# Antibody side-chain swaps against a DUF1653 protein

The target is a DUF1653 domain-containing protein from Veillonellaceae. The binder, an antibody Fv, is modelled against a site made of strands and their adjoining loops.

Target sequence: MKLQKNIRGENMEREMPKAGEVWRHFKGNCYLIIAAARHTETGEMYVVYKALYGTYEDYLRPLDMFMSEVDRVKYPDVKQKYRFEKTEKEE

Starting design: VH: QVQLVQSGAEVKKPGASVKVSCKASGYTFTDSSIHWVRQAPGQGLEWMGYIKPDNGNTKYAQNFQDRVTMTRDTSISTAYMELSRLRSDDTAVYYCARKPNKNSSEGLKIYWGQGTTVTVSS VL: DIVMSQSPSSLSASVGDRVTITCKSSQSSYLSFGLPLAIAWYQQKPGKSPKLLIYWGSIRASGVPDRFSGSGSGTDFTLTISSLQPEDFATYYCQQAFNNHTFGQGTKLEIK

A model of the two together, with the target as the first chain:
């Protein structure tokens, strides 16, 4: 599923988070994707994800906010481009 | 450096309540969750619940939902676990444990209190 | 709450043996997705607080010898000690944190 296509010269297609994937927040914490779901009243897509630390509790965030870029004014030294990025298992 | 120091041993009668304290030092108290785990003599570990010190939010294990209350006082970096309507099978060592909120140079290291023995007898 | 069934309850083994301890979740198949990342293993010696060995199912905690390994998928998880040492005499617990952080009942490991 495509999230962005509006910027000329940038084909910034990241696939939607899928259940079971692990994504890393730019501050270093990892989260398990539980689901992506549509809000029945507004039509907005949301991501449900679980902390893999501390309480292991579940969180909810609009998909577009979950997939957004790091604010470079506030965090100029962060290497990660997006606020959440999919991790990959390497052996 | 990280330390969790618990209150001393308690002896109680059935029907009473006990409140165990867990004083944290060596880290920012509001940056971690505090979990409570008990262990009856000769038995295994039993998770009781957690509290988040930053907002006071709690979650309790099903078996304790109606008898346990977890609180904290951020001004003195202390968490509390109160168990009411005590029974003889509540005799156990009660532990607090700190679980960090993020990966740090320490990783996901868990720090435990020394344990508090609670004996419930007639 | 999710029940973690640990086996065996106890075992005796010799120094140098390979030991395997198993934990099985009561979790239904629709909830087993992602459960492996919420699995931890602990070691506890008599009179001491527990010590974290493995988190996220397979990652060794800092300072844990590499003879300890965790694995598993679905609802079945294992802790393996590849070459048992005298200091490994202890009781071992699995824990799931997917929902309400429950422990297995423990496995007491005795060195012959």
């Amino acid at each position: 599923m495509k999230l962005q296509k509006n910027i000329r010269g940038e084909n910034m297609e990241r696939e939607m988070p899928k259940a079971g994937e692990v994504w890393r927040h730019f501050k270093g914490n990892c989260y398990l994707i539980i689901a992506a779901a549509r809000h029945t009243e507004t039509g907005e897509m949301y991501v449900v994800y679980k902390a893999l630390y501390g309480t292991y509790e579940d969180y909810l965030r609009p998909l577009d906010m979950f997939m957004s870029e790091v604010d470079r004014v506030k965090y100029p030294d962060v290497k990660q481009k997006y606020r959440f990025e999919k991790t990959e298992k390497e052996e | 450096q990280v330390q969790l120091v618990q209150s001393g041993a308690e002896v109680k009668k059935p029907g009473a309540s006990v409140k165990v304290s867990c004083k944290a030092s060596g880290y920012t108290f509001t940056d971690s969750s505090i979990h409570w785990v008990r262990q009856a003599p000769g038995q295994g570990l039993e998770w009781m619940g957690y509290i988040k010190p930053d907002n006071g939010n709690t979650k309790y294990a099903q078996n304790f939902q109606d008898r346990v209350t977890m609180t904290r006082d951020t001004s003195i970096s202390t968490a509390y676990m109160e168990l009411s309507r005590l029974r003889s099978d509540d005799t156990a060592v009660y532990y607090c444990a700190r679980k960090p909120n993020k990966n740090s140079s320490e990783g996901l290291k868990i720090y435990w209190g020394q344990g508090t023995t609670v004996t419930v007898s007639s | 709450d999710i029940v973690m069934s640990q086996s065996p309850s106890s075992l005796s083994a010799s120094v140098g043996d390979r030991v395997t301890i198993t934990c099985k979740s009561s979790q239904s198949s629709y909830l087993s997705f992602g459960l492996p990342l919420a699995i931890a293993w602990y070691q506890q010696k008599p009179g001491k607080s527990p010590k974290l060995l493995i988190y996220w199912g397979s990652i060794r905690a800092s300072g844990v010898p590499d003879r300890f390994s965790g694995s598993g998928s679905g609802t079945d998880f294992t802790l393996t000690i590849s070459s048992l040492q005298p200091e490994d005499f202890a009781t071992y617990y699995c824990q799931q944190a997917f929902n309400n952080h429950t422990f297995g009942q423990g496995t007491k490991l005795e060195i012959k």

Numbering runs sequentially along each chain. At the start, the heavy chain mainly meets the target loop from Tyr53 to Glu57, while the light chain shares that loop and covers nearby target residues, including Ile34 and Leu52. All structures and binding effects here are computed estimates, not measurements.

## Design 1

Q: What does heavy-chain Ser33→Gln / light-chain Phe98→Glu do to affinity?

A: It lowers predicted affinity sharply, so the starting design remains the current lead. Light-chain Phe98 lies against target Ile34 and Lys50, while heavy-chain Ser33 grazes target Gly54 and Thr55. The variant cannot be placed reliably, leaving its contacts unknown. Putting a charge beside a hydrophobic residue may hurt, as may crowding the loop.

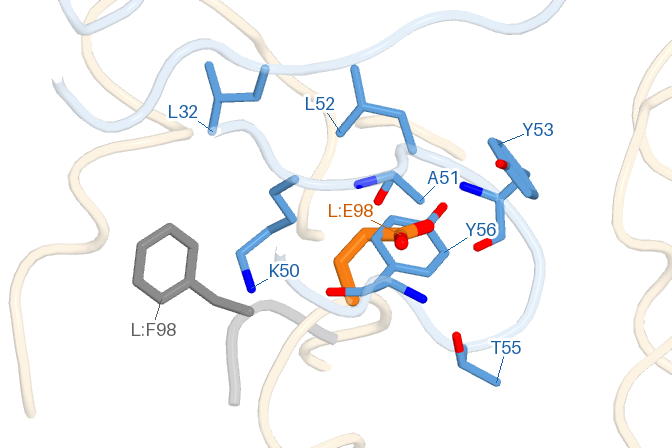
Light-chain Phe98→Glu is overlaid on the earlier pose near target Lys50 and Tyr56, with the old side chain gray, the new one orange and target residues blue. The close-ups each come from a single predicted structure, whose polar contacts are dashed; a bond that most other predictions lack is treated as absent in the text.

## Design 2

Q: Is heavy-chain Ser33→His / Pro100→Met a favourable change?

A: No, it is predicted to be highly unfavourable, and the lead stands. Heavy-chain Pro100 shares a backbone hydrogen bond with target Gly54, close to heavy-chain Ser33. Again no dependable pose emerges. Losing proline's rigidity could loosen the binding loop, and histidine could be too bulky.

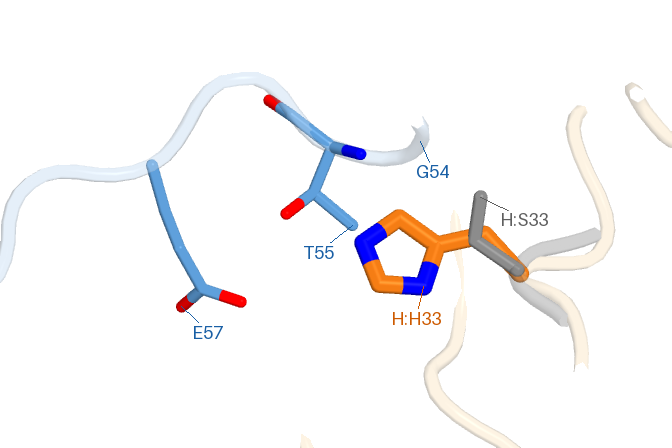
Heavy-chain Ser33→His is overlaid on the earlier pose beside target Gly54, Thr55 and Glu57.

## Design 3

Q: Might light-chain Leu37→Trp / Ala38→Val bind more poorly?

A: No, it is expected to bind better and becomes the current lead. Tryptophan keeps leucine's contact with target Leu52 and also reaches Val22. Valine, like alanine, rests against target Tyr56. Fuller hydrophobic coverage is a plausible reason, though neither swap can be credited alone.

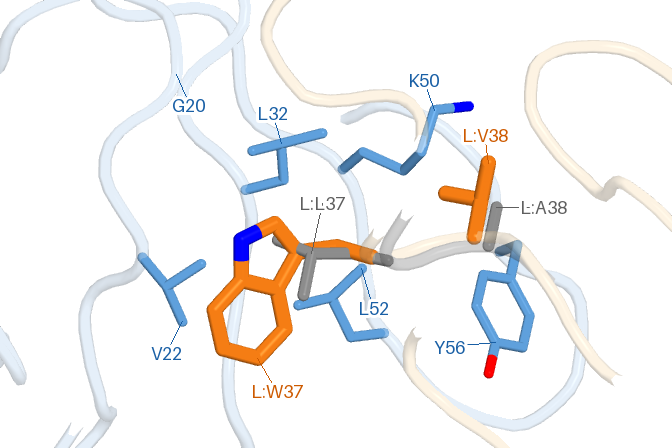
Light-chain Leu37→Trp / Ala38→Val appears with target Val22, Leu52 and Tyr56.

## Design 4

Q: Which way does binding move with heavy-chain Lys99→Ser / light-chain Ala97→Ser?

A: Predicted binding stays about flat, and the lead is unchanged. Heavy-chain Ser99 retains the contact with target Gly54 and adds a hydrogen bond to its backbone. Light-chain residue 97 meets target Tyr56 either way. The new bond may only repay the cost of stripping water from polar groups.

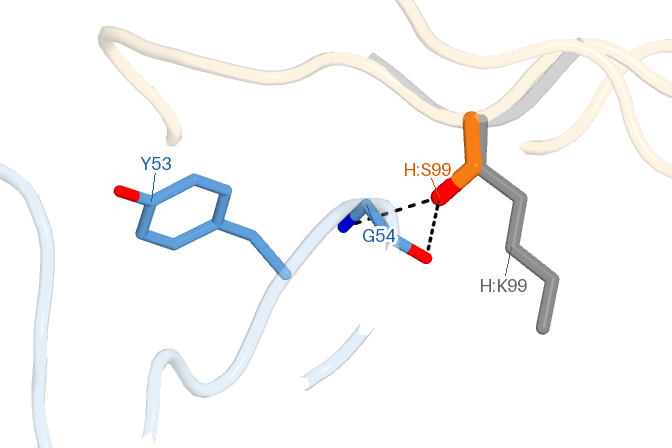
Heavy-chain Lys99→Ser is shown beside target Tyr53 and Gly54.

## Design 5

Q: Should light-chain Trp37→Phe / Trp56→Tyr be carried forward?

A: No, it badly undermines predicted binding. Phenylalanine still touches target Val22 and Leu52 and adds Leu32. Tyrosine preserves the packing and backbone hydrogen bond at target Leu52 but loses Cys30. Tryptophan's broader ring may fit better at one or both positions, although these modest contact changes hardly explain so large a drop.

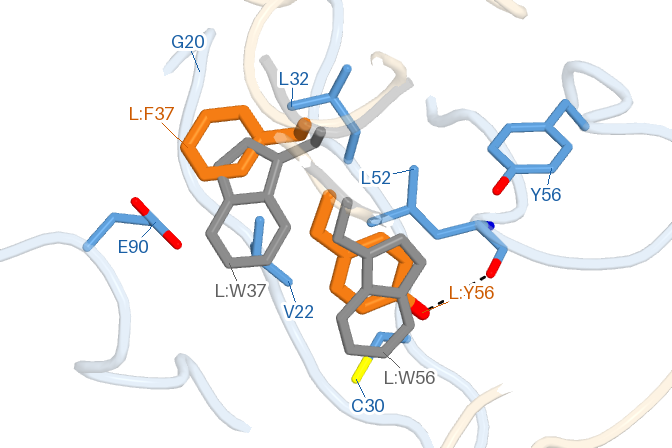
Light-chain Trp37→Phe / Trp56→Tyr appears with target Val22, Cys30, Leu32 and Leu52.

## Design 6

Q: What does heavy-chain Lys99→Ser / light-chain Phe33→Pro / light-chain Val38→Ala do to affinity?

A: Predicted affinity holds roughly steady, so the lead stays. Serine again bonds to the backbone of target Gly54. Proline keeps target Ala19 but gives up Gly20, and alanine still meets target Tyr56. Light-chain Phe98 gains contact with target Leu32 and Ile34, so gains and losses may cancel.

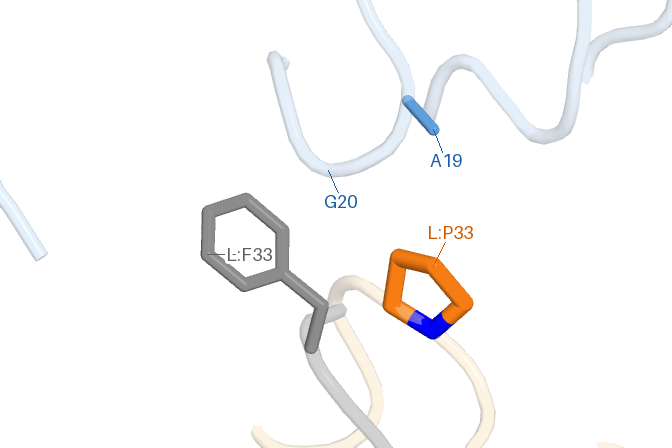
Light-chain Phe33→Pro is drawn with target Ala19 and Gly20.

## Design 7

Q: Would light-chain Gly34→Asn / Val38→Phe be favourable for binding?

A: No, it is computed to be very unfavourable and is dropped. Asparagine presses on target Leu32, which glycine only brushes, and phenylalanine extends beyond target Tyr56 to Leu32, Lys50 and Leu52. However, heavy-chain Pro100 loses its bond to target Gly54, and light-chain Phe33 leaves target Ala19 and Gly20. Added bulk may gain local contact while prying other regions apart.

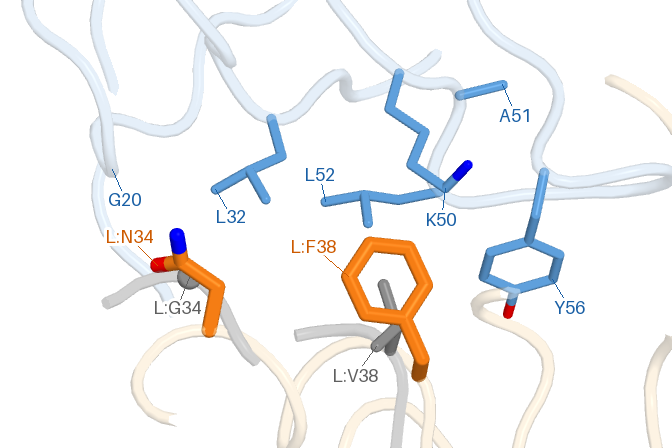
Light-chain Gly34→Asn / Val38→Phe is shown with target Leu32, Lys50, Leu52 and Tyr56.

## Design 8

Q: Might heavy-chain Lys99→Ser / light-chain Phe33→Pro / light-chain Ala97→Ser weaken binding?

A: No, better binding is expected, and all three swaps enter the current lead. Heavy-chain Ser99 adds its bond to target Gly54, light-chain Pro33 keeps only target Ala19, and light-chain Ser97 stays against target Tyr56. Light-chain Phe98 gains contact with target Ile34.

Only the proline separates this design from design 4, so it appears helpful in this setting, perhaps by shaping its loop. Design 6 also has it without benefit, suggesting that the residues at light-chain 38 or 97 matter too.

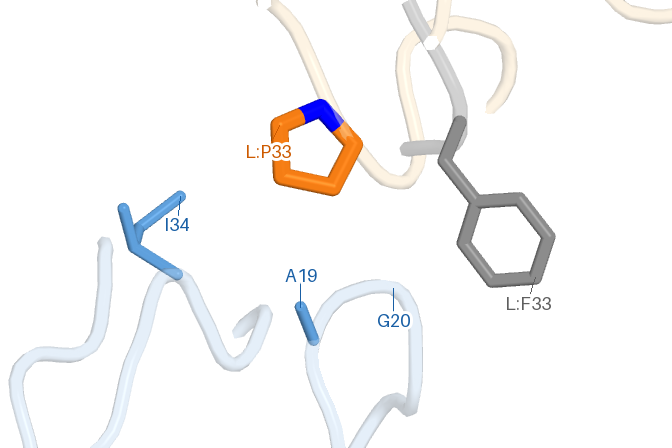
Light-chain Phe33→Pro appears with target Ala19, Gly20 and Ile34.

## Design 9

Q: Where does binding go with heavy-chain Ser33→Asn / heavy-chain Asn101→Met / light-chain Trp56→Phe?

A: Steeply downward in the prediction, so the lead holds. Heavy-chain residue 33 moves from target Gly54 to Thr55. Methionine loses asparagine's contacts with target Asn29 and Tyr53. Phenylalanine still touches target Leu52, but loses Cys30 and has no ring NH to donate to the Leu52 backbone. The whole pose shifts, making blame hard to assign.

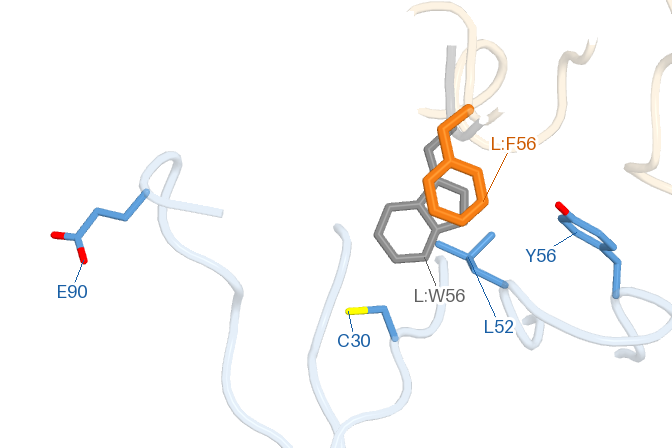
Light-chain Trp56→Phe is drawn with target Cys30, Leu52 and Tyr56.

## Design 10

Q: Should heavy-chain Glu106→Lys / light-chain Pro36→Ser be kept?

A: Yes, it boosts predicted binding and becomes the current lead. Neither position touches the target consistently, before or after. Elsewhere, heavy-chain Asn103 gains a hydrogen bond to the backbone of target Leu52 and light-chain Ile59 reaches target Glu91, while heavy-chain Leu108 leaves target Tyr53. The effect seems indirect, possibly through loop shape or overall charge.

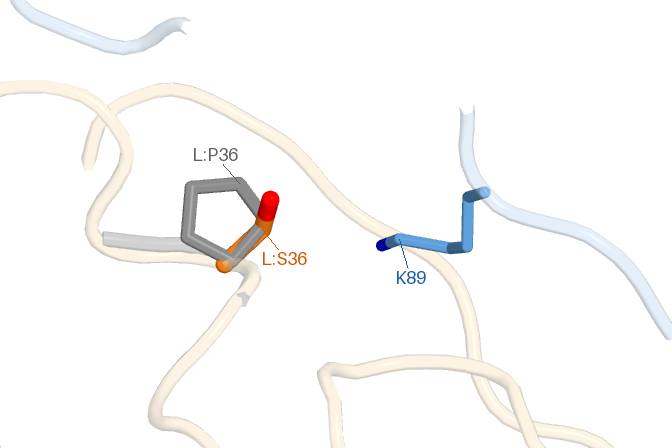
Light-chain Pro36→Ser is shown with target Lys89.

## Design 11

Q: How does heavy-chain Ser33→Ala / light-chain Trp37→Tyr affect affinity?

A: It lowers predicted affinity and is set aside. Alanine loses serine's contact with target Gly54 and only skims Thr55. Tyrosine covers target Val22 and Leu52 but misses Lys89, which tryptophan reaches in the lead. Heavy-chain Asn103 also loses its bonds to target Cys30 and Leu52, suggesting that smaller side chains here disturb the wider fit.

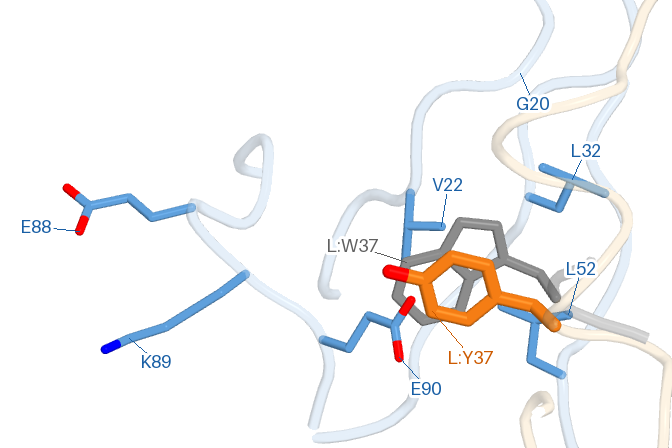
Light-chain Trp37→Tyr appears with target Val22, Leu52 and Lys89.

## Design 12

Q: Does heavy-chain Asn101→Arg / light-chain Ser97→Asn favour binding?

A: No, it is predicted to be unfavourable, and the lead remains. Arginine stays against target Tyr53 but loses the backbone hydrogen bond to target Asn29. Light-chain Asn97 still meets target Tyr56. Heavy-chain Asn103 lets go of target Cys30 and Leu52, so the retained packing may not compensate for a disrupted hydrogen-bond network.

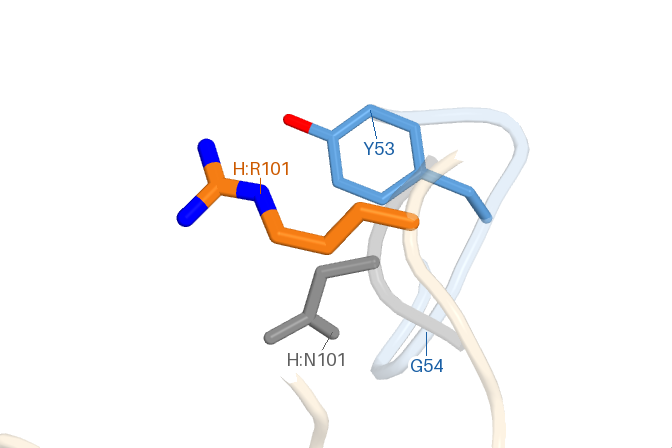
Heavy-chain Asn101→Arg is drawn beside target Tyr53 and Gly54.

## Design 13

Q: Might heavy-chain Asn101→Ala / light-chain His101→Leu bind less well?

A: Yes, much poorer binding is expected, and neither swap is kept. Alanine scarcely reaches target Asn29 and Tyr53, both engaged by asparagine. Leucine keeps target Tyr56 but loses Thr55, whose backbone its side chain cannot hydrogen-bond as histidine does. Removing polar anchors from both chains probably contributes.

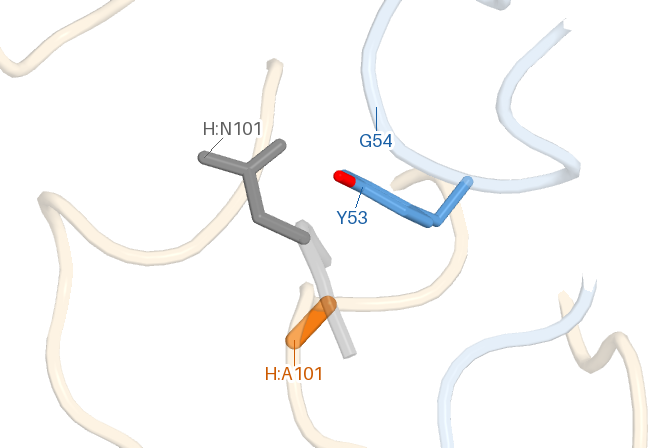
Heavy-chain Asn101→Ala is shown beside target Tyr53 and Gly54.

## Design 14

Q: Which direction does binding take with heavy-chain Ser33→Gly / light-chain Ile59→Thr?

A: Modelled binding moves downward, leaving the lead in place. Glycine gives up target Gly54 and just grazes Thr55. Isoleucine lies along target Lys89 and Glu91, whereas the shorter threonine merely brushes Glu90. Hydrogen bonds from heavy-chain Ser99 and Asn101 to the target also vanish, consistent with a looser fit.

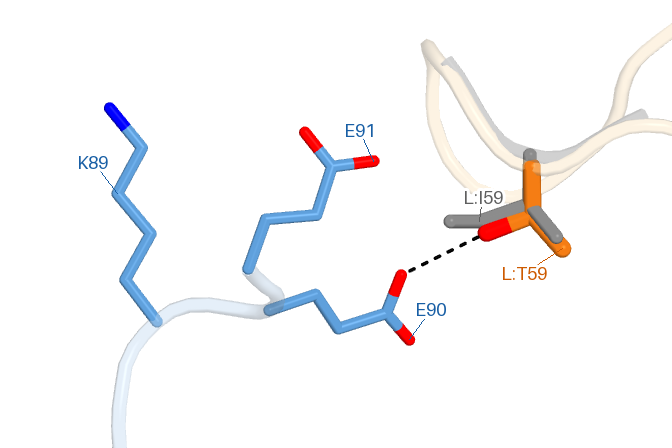
Light-chain Ile59→Thr appears with target Lys89, Glu90 and Glu91.

## Design 15

Q: Should heavy-chain Lys52→Phe / Asn103→Glu go into affinity maturation?

A: No, it weakens predicted binding. Phenylalanine makes no lasting contact, forfeiting lysine's packing against target Thr55 and salt bridge to Glu57. Glutamate hardly touches target Asn29 and, lacking asparagine's amide donor, loses the bonds to the target backbone at Cys30 and Leu52. Heavy-chain Tyr50 and Lys59 take over at target Glu57, apparently without making up the loss.

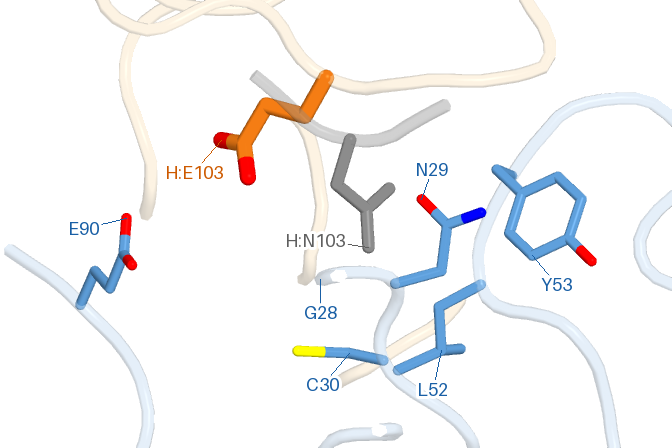
Heavy-chain Asn103→Glu is drawn with target Asn29, Cys30 and Leu52.

## What this target wants

Design 10 is the overall best, with far better predicted binding than the start and a confidently modelled interface. It carries heavy-chain Lys99→Ser / Glu106→Lys and light-chain Phe33→Pro / Pro36→Ser / Leu37→Trp / Ala38→Val / Ala97→Ser.

Final design: VH: QVQLVQSGAEVKKPGASVKVSCKASGYTFTDSSIHWVRQAPGQGLEWMGYIKPDNGNTKYAQNFQDRVTMTRDTSISTAYMELSRLRSDDTAVYYCARSPNKNSSKGLKIYWGQGTTVTVSS VL: DIVMSQSPSSLSASVGDRVTITCKSSQSSYLSPGLSWVIAWYQQKPGKSPKLLIYWGSIRASGVPDRFSGSGSGTDFTLTISSLQPEDFATYYCQQSFNNHTFGQGTKLEIK

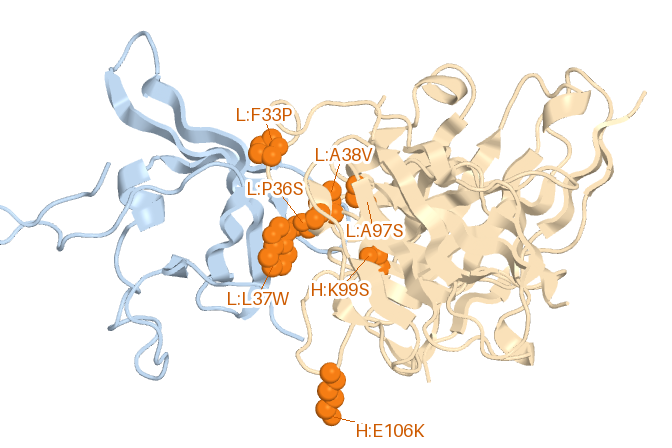
The whole complex shows the target in pale blue and the binder in pale orange, with side chains that differ from the start as orange spheres.

The predictions favor compact residues that hydrogen-bond to the target's backbone. Heavy-chain His35, Ser99 and Pro100 bond to target Gly54, with heavy-chain Ser33 packed alongside. Heavy-chain Asn101 and Asn103 hold target Asn29, and the latter also bonds to target Cys30 and Leu52. Light-chain His101 anchors target Thr55, while the positive heavy-chain Lys52 pairs with target Glu57.

On the hydrophobic surface, they favor tryptophans at light-chain 37 and 56 around target Leu52, light-chain Phe98 against target Ile34 and Lys50, and the modestly sized light-chain Val38 and Ser97 beside target Tyr56. Light-chain Pro33 and Ile59 supply nonpolar contacts at the edges.

The predictions argue against shrinking the tryptophans, crowding light-chain 34 and 38, charging light-chain 98, or replacing heavy-chain Ser33 and the polar anchors. Because the swaps come in groups, these cautions apply most firmly to the combinations tried.